The starting design was a 77-residue minibinder that laid a strand along the edge of a target strand and set two helices against the target's helical face. The target was an Asp23/Gls24 family envelope stress response protein from Bacillota.

Target sequence: MPARTKNEYGYIDIDDNVIATIAGLSAMESYGIVGMASKNATDGFFELLKRENLSKGIKVHIDKDQILIDLHVILQYGIRISVVAENIIEKVKFNVENLTGLKVKKINVYVQGIRVEK

Starting design: MKSEEEDKAAEEPLREKFYRALGEILKDIGKGIKIKPKGGNEEGEKYAKERADKFFDFFIRKMEPLERIIEEYAKAQ

Backbone model:
Amino acid sequence: MPARTKNEYGYIDIDDNVIATIAGLSAMESYGIVGMASKNATDGFFELLKRENLSKGIKVHIDKDQILIDLHVILQYGIRISVVAENIIEKVKFNVENLTGLKVKKINVYVQGIRVEK
Amino acid sequence: MKSEEEDKAAEEPLREKFYRALGEILKDIGKGIKIKPKGGNEEGEKYAKERADKFFDFFIRKMEPLERIIEEYAKAQ
Repeated sequence: MPARTKNEYGYIDIDDNVIATIAGLSAMESYGIVGMASKNATDGFFELLKRENLSKGIKVHIDKDQILIDLHVILQYGIRISVVAENIIEKVKFNVENLTGLKVKKINVYVQGIRVEK
Repeated sequence: MKSEEEDKAAEEPLREKFYRALGEILKDIGKGIKIKPKGGNEEGEKYAKERADKFFDFFIRKMEPLERIIEEYAKAQ
């Protein structure tokens, strides 16, 4: 069921896959898109820009007028995981709430793995 | 007349490839968003336009700097 926000001027219905895509883009911004571009071949980068890949590993659930988001990420070895995770949460919450007008009740970040460079 | 387009498709610059990817994302996003103004007055129409612009501006602003980063990375190769 899509998320709905409404006021005196109208309403907006937003599919959960759109919210997942917003979350994915926000998470990529927090994790350092520059670092990702330098690690991926140019063609591989454009594969990541497909909508289905931007929302990969992201689950969105709409509970009445509140949004719950589960993010499954793979982080780079040697970073401060808690700092990066908090930055991801902050950016995702801000962008989703700002765009949808709905509250994000909870964001869970699941670190599925640690990527080791070389 | 088609030969120009075929040539461009065969050796597409990164900039054109990037804007095609952006356009496809915006198209898919548009399918998942329904904005319905209340009534047929100017305030309702302004609301619909502002909300639509806000969504598309978000994606454009987040993706547009990536085009320059990719171009710089490609030059360094």

Binder residues 32 to 38 made backbone hydrogen bonds along target Tyr9 to Asp15. Binder Phe55, Phe58 and Phe59 covered a hydrophobic patch around target Ile22 and Leu99, while both helices reached target Phe46. All structures and binding outcomes here were computed, and none was measured.

Given lysine 36 to glutamate, tyrosine 47 to asparagine and phenylalanine 58 to threonine, the first trial was expected to fall short of the baseline, initially the starting design. Asn47 lost target Gly10 and Ile12, and Thr58 lost target Ile22 and Asn95, suggesting that the small polar side chains covered too little surface.

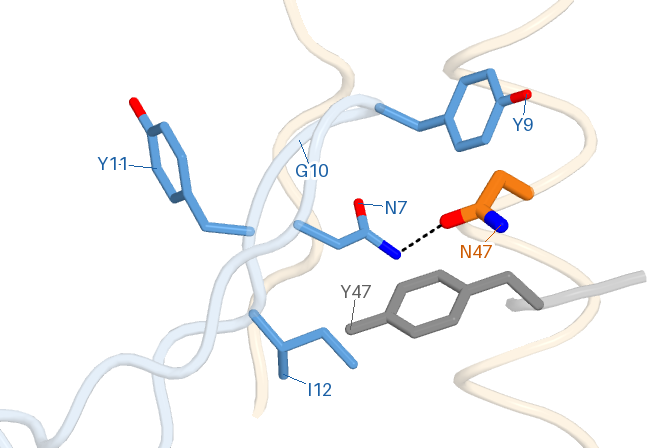
Tyrosine 47 (gray) to asparagine (orange), with target Asn7, Tyr9 and Ile12 (blue). Only one of the repeated predictions is pictured each time, with dashes for its possible hydrogen bonds; a bond that most other predictions lack is treated as absent in the text.

The variant with lysine 36 to histidine, tyrosine 47 to tryptophan and phenylalanine 58 to tryptophan was predicted to bind about as well as the baseline, and was not kept. Trp47 added target Asn7 and Tyr11, and Trp58 added target Leu25. Binder Phe59 and Lys62 lost packing, however, so gains and losses may have cancelled.

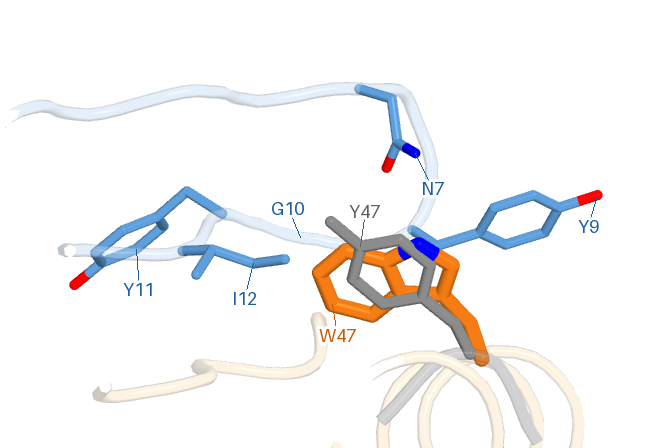
Tyrosine 47 to tryptophan, with target Asn7 and Tyr9 to Ile12.

After tyrosine 47 to leucine and arginine 51 to lysine, predicted affinity was lower. Lys51 preserved the arginine's contacts, whereas Leu47 reached only target Tyr9, making the missing ring the likelier cause.

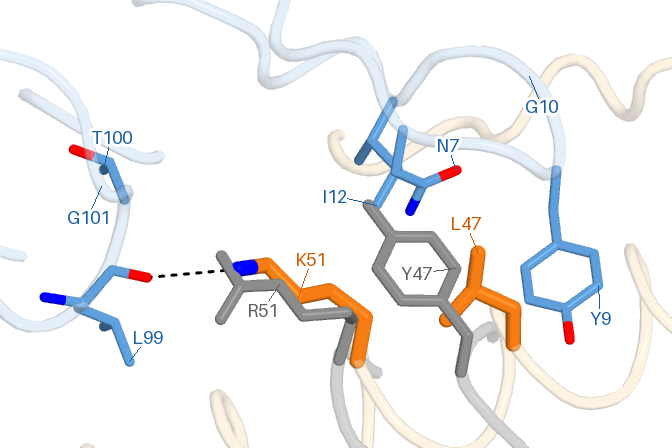
Arginine 51 to lysine and tyrosine 47 to leucine, with target Tyr9, Ile12 and Leu99.

Modelled binding after phenylalanine 18 to methionine, isoleucine 33 to valine and isoleucine 70 to threonine was worse than the baseline's. Val33 picked up target Ile14, but Met18 and Thr70 only grazed target Phe46 and Phe45, respectively. Looser packing on those rings probably outweighed the gain.

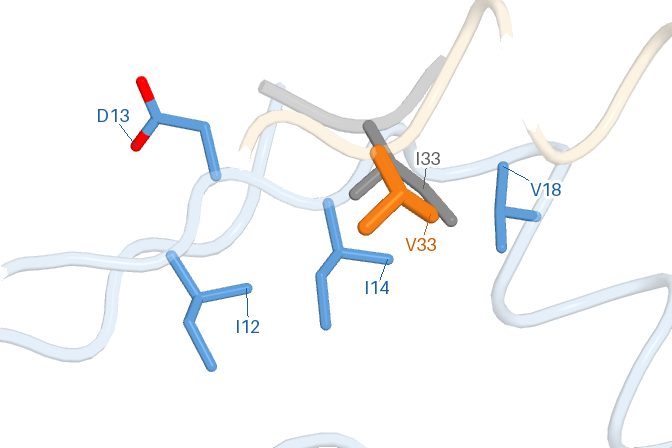
Isoleucine 33 to valine, with target Ile14 and Val18.

Given isoleucine 25 to phenylalanine and phenylalanine 59 to isoleucine, the design was expected to trail the baseline. Phe25 added target Thr21 and Leu25, but Ile59 gave up those same residues and scarcely reached target Ile22. A ring supplied from the other helix apparently did not compensate.

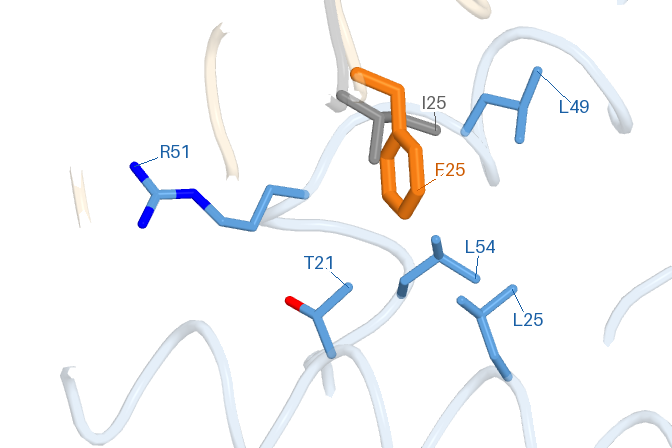
Isoleucine 25 to phenylalanine, with target Thr21, Leu25, Leu49 and Leu54.

The variant with leucine 14 to lysine, isoleucine 33 to histidine and methionine 63 to glutamine was predicted to be a far weaker binder. It could not be placed reliably on the target, leaving no new contacts to interpret. Each edit put a polar group where a hydrophobic one had met target residues such as Phe46, Val18 or Leu49, a plausible cause.

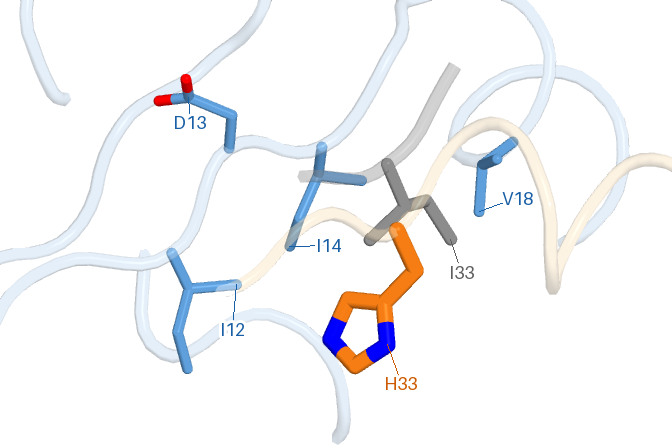
Isoleucine 33 to histidine, with target Ile14 and Val18.

After lysine 17 to leucine, isoleucine 29 to phenylalanine and arginine 51 to tyrosine, computed affinity was far lower. Leu17 lost the salt bridge to target Asp43, and Tyr51 traded a hydrogen bond to the target's Leu99 backbone for one to its Asn7. Phe29 kept the same partners. Both the polar losses and the added bulk may have contributed.

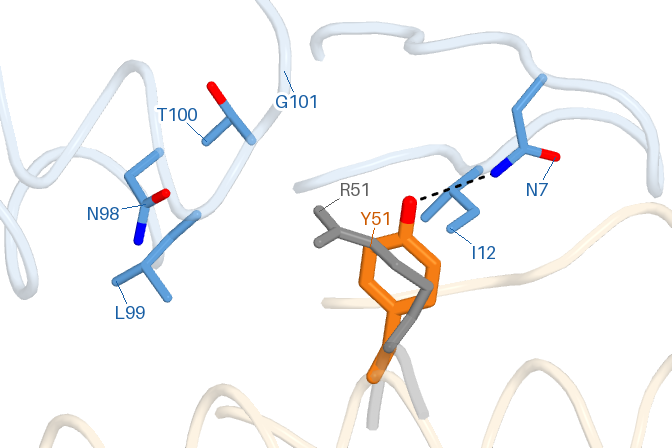
Arginine 51 to tyrosine, with target Asn7, Ile12 and Leu99.

Predicted binding after glycine 32 to arginine, isoleucine 35 to phenylalanine and lysine 62 to leucine was worse than the baseline's. Arg32 formed a salt bridge with target Asp15 but approached the like-charged target Arg51, while Leu62 lost the bridge to target Glu29. These charge effects may have outweighed Phe35's added packing on target Tyr11.

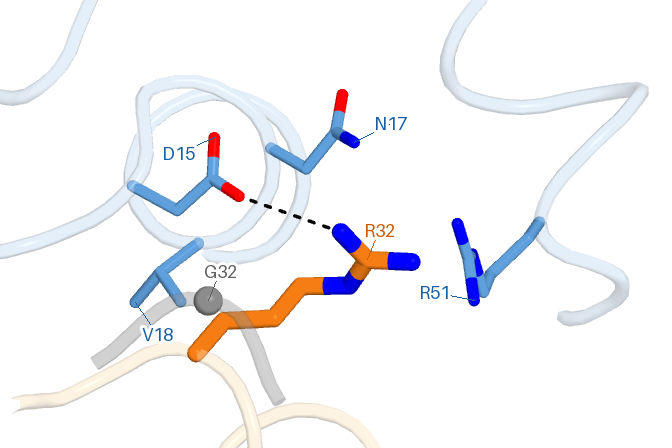
Glycine 32 to arginine, with target Asp15, Val18 and Arg51.

Given lysine 36 to histidine, alanine 52 to leucine and isoleucine 70 to methionine, the variant was expected to surpass the baseline, and all three edits were carried forward. The contacts did not explain why. His36 held target Tyr11 as lysine had, Leu52 made no lasting target contact, and Met70 kept target Phe45 but lost Phe46.

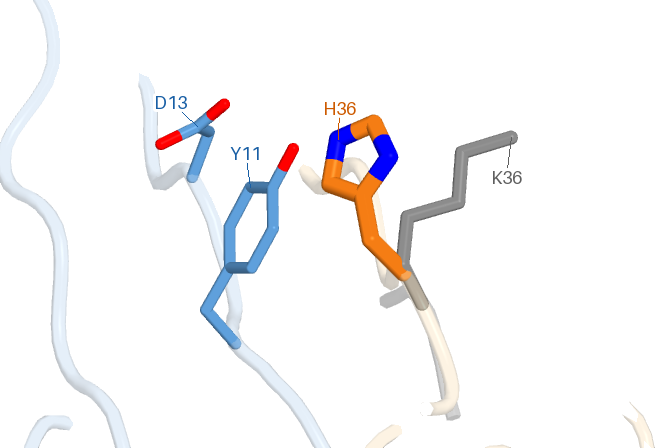
Lysine 36 to histidine, with target Tyr11 and Asp13.

The variant with isoleucine 25 to glutamine, isoleucine 33 to tyrosine and proline 37 to glutamine was predicted to bind far more weakly than the new baseline. Gln25 gained hydrogen bonds to the target backbone at Leu49 and Lys50, and position 37 stayed peripheral. Tyr33 left target Val18 for Ile12 and Ile14, perhaps because a ring fitted poorly where isoleucine had sat.

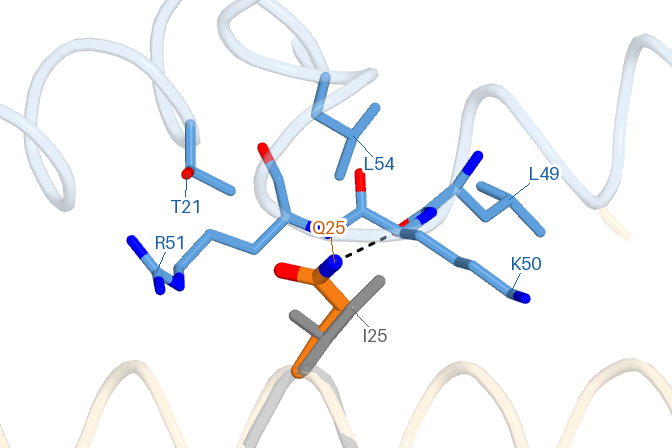
Isoleucine 25 to glutamine, with target Leu49, Lys50, Arg51 and Leu54.

After arginine 51 to phenylalanine, phenylalanine 59 to isoleucine and tyrosine 73 to glutamate, modelled affinity was lower. Phe51 packed more widely but could not hydrogen-bond to target Leu99, and Ile59 lost target Thr21 and Ile22. Either loss could have mattered, while Glu73 merely brushed target Ala37.

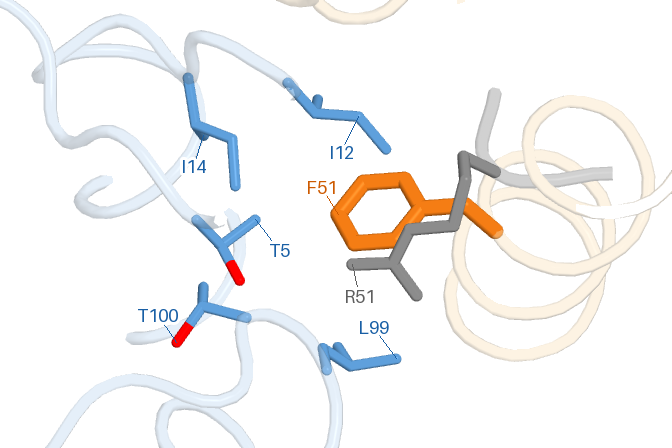
Arginine 51 to phenylalanine, with target Thr5, Ile12, Ile14 and Leu99.

Computed binding after lysine 38 to leucine, tyrosine 47 to histidine and phenylalanine 55 to tyrosine was poorer than the baseline's. Leu38 preserved the strand pairing, and Tyr55 exchanged packing on target Ile22 for a hydrogen bond to the target's Leu99 backbone. His47 retained only target Tyr9, again suggesting that this position needed a large ring.

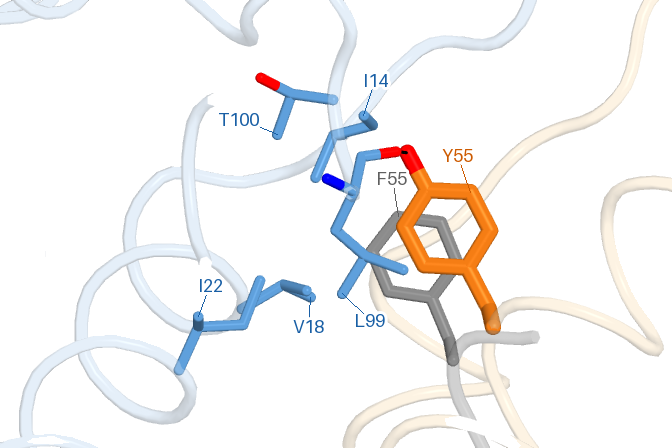
Phenylalanine 55 to tyrosine, with target Ile14, Ile22 and Leu99.

Given lysine 38 to leucine, phenylalanine 58 to tyrosine and methionine 70 to phenylalanine, the design was expected to fall far short of the baseline. All three positions kept or extended their contacts, which left the size of the drop unexplained. Tyr58's hydroxyl may have suited the patch at target Ile22 and Leu99 poorly, and some neighbouring packing was lost.

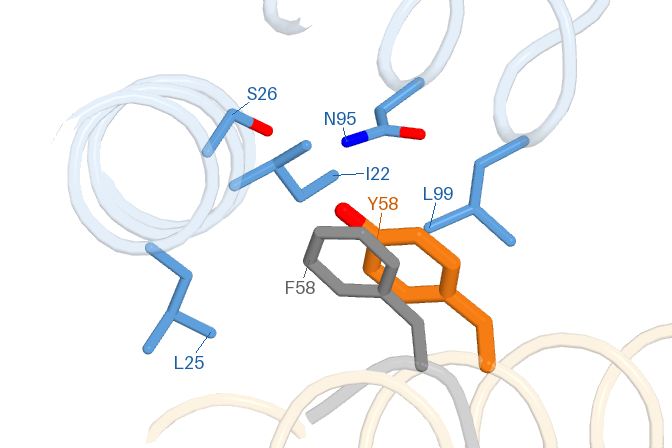
Phenylalanine 58 to tyrosine, with target Ile22, Asn95 and Leu99.

The variant with lysine 17 to arginine and arginine 51 to phenylalanine was predicted to be a weaker binder. Arg17 kept the salt bridge to target Asp43, whereas Phe51 lost the hydrogen bond to target Leu99, and binder Lys54 lost its own to target Asn98. This pointed to position 51, where the target backbone seemed to favor a long, positively charged donor.

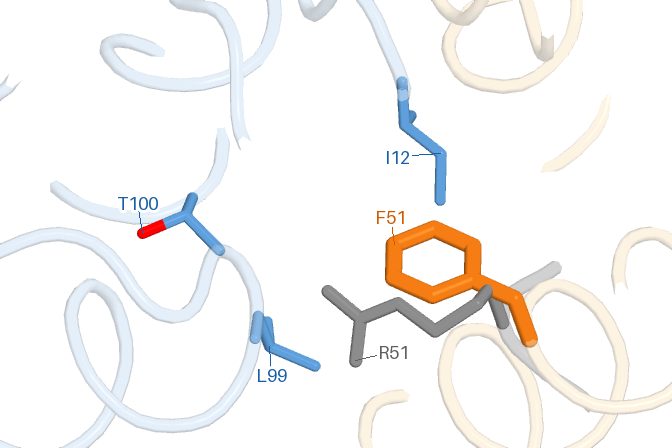
Arginine 51 to phenylalanine, with target Ile12, Leu99 and Thr100.

After lysine 31 to tyrosine and phenylalanine 58 to isoleucine, predicted affinity was lower. Position 31 hardly met the target in either form. Ile58 gained target Asn98 but lost Ile22 and Asn95, probably because it could not span the patch as the ring had.

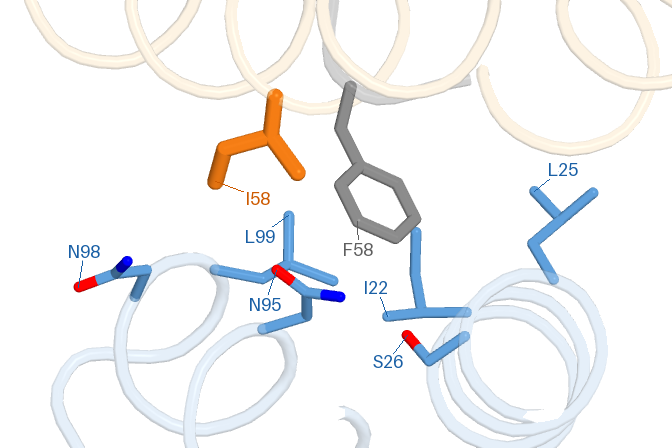
Phenylalanine 58 to isoleucine, with target Ile22, Asn95, Asn98 and Leu99.

Modelled binding after glycine 32 to alanine, lysine 54 to aspartate and tyrosine 73 to leucine was worse than the baseline's. Ala32 kept its backbone bond to target Asp15, and position 73 still had no stable contact. Asp54, short and unable to donate a side-chain hydrogen bond, lost the link to the target's Asn98 backbone, the likeliest cost.

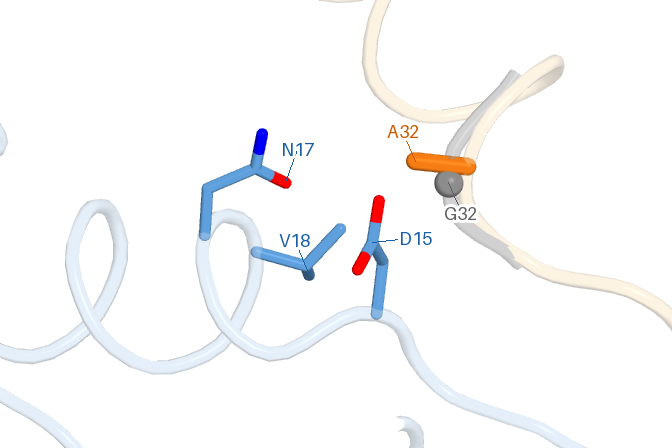
Glycine 32 to alanine, with target Asp15, Asn17 and Val18.

Given isoleucine 25 to threonine and tyrosine 47 to tryptophan, the variant was expected to surpass the baseline, and both edits were kept. Thr25 gave up target Leu54 but hydrogen-bonded to the target's Leu49 backbone. Trp47 retained the tyrosine's partners and extended its broader ring to target Tyr11. Either or both could have supplied the gain.

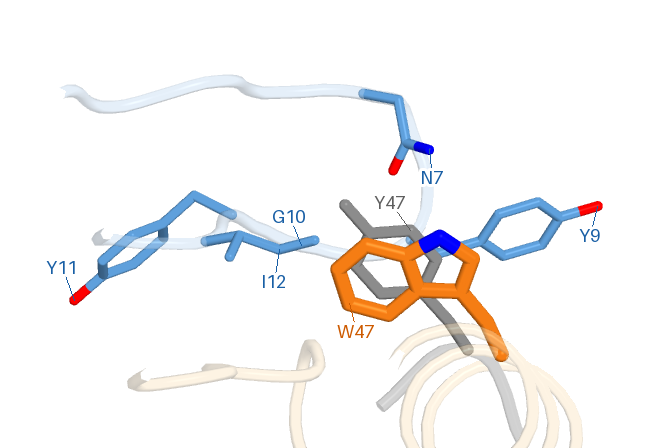
Tyrosine 47 to tryptophan, with target Asn7 and Tyr9 to Ile12.

That design, carrying Thr25, His36, Trp47, Leu52 and Met70, was the best overall. It was predicted to bind far better than the start, with a confidently modelled interface.

Final design: MKSEEEDKAAEEPLREKFYRALGETLKDIGKGIKIHPKGGNEEGEKWAKERLDKFFDFFIRKMEPLERIMEEYAKAQ

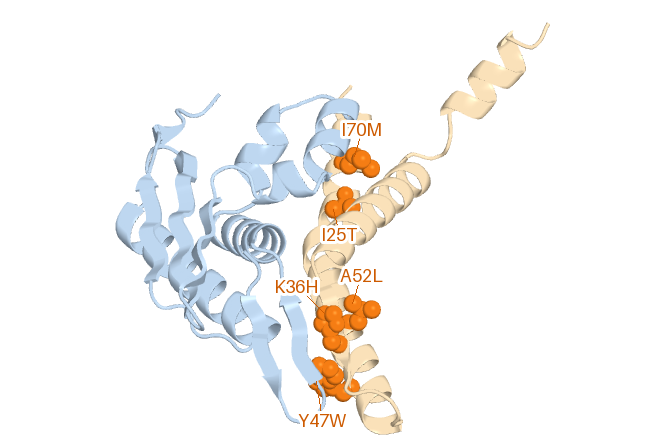
The final complex, with the target pale blue, the binder pale orange and the side chains that differ from the start as orange spheres.

The predictions favored a binder that paired its backbone with target Tyr9 to Asp15 and covered that strand with tyrosine or tryptophan at position 47. They favored phenylalanines at binder positions 55, 58 and 59, over target Ile14, Ile22, Leu25 and Leu99, and isoleucine at 33 against target Val18. Hydrophobic side chains at 14, 18 and 70 covered target Phe45, Phe46 and Leu49. Around this core, binder Arg51, Lys54 and Thr25 offered hydrogen bonds to the target backbone, while binder Asp28 and Lys62 formed salt bridges with target Arg51 and Glu29.

The predictions disfavored designs with smaller side chains at 47, 58 or 59, aromatic residues at 33 or 51, tyrosine at 55 or 58, aspartate at 54, or several hydrophobic contacts made polar at once. Because every trial combined edits, these preferences were inferences, firmest where they recurred, as with the large ring at 47 and the avoidance of one at 51.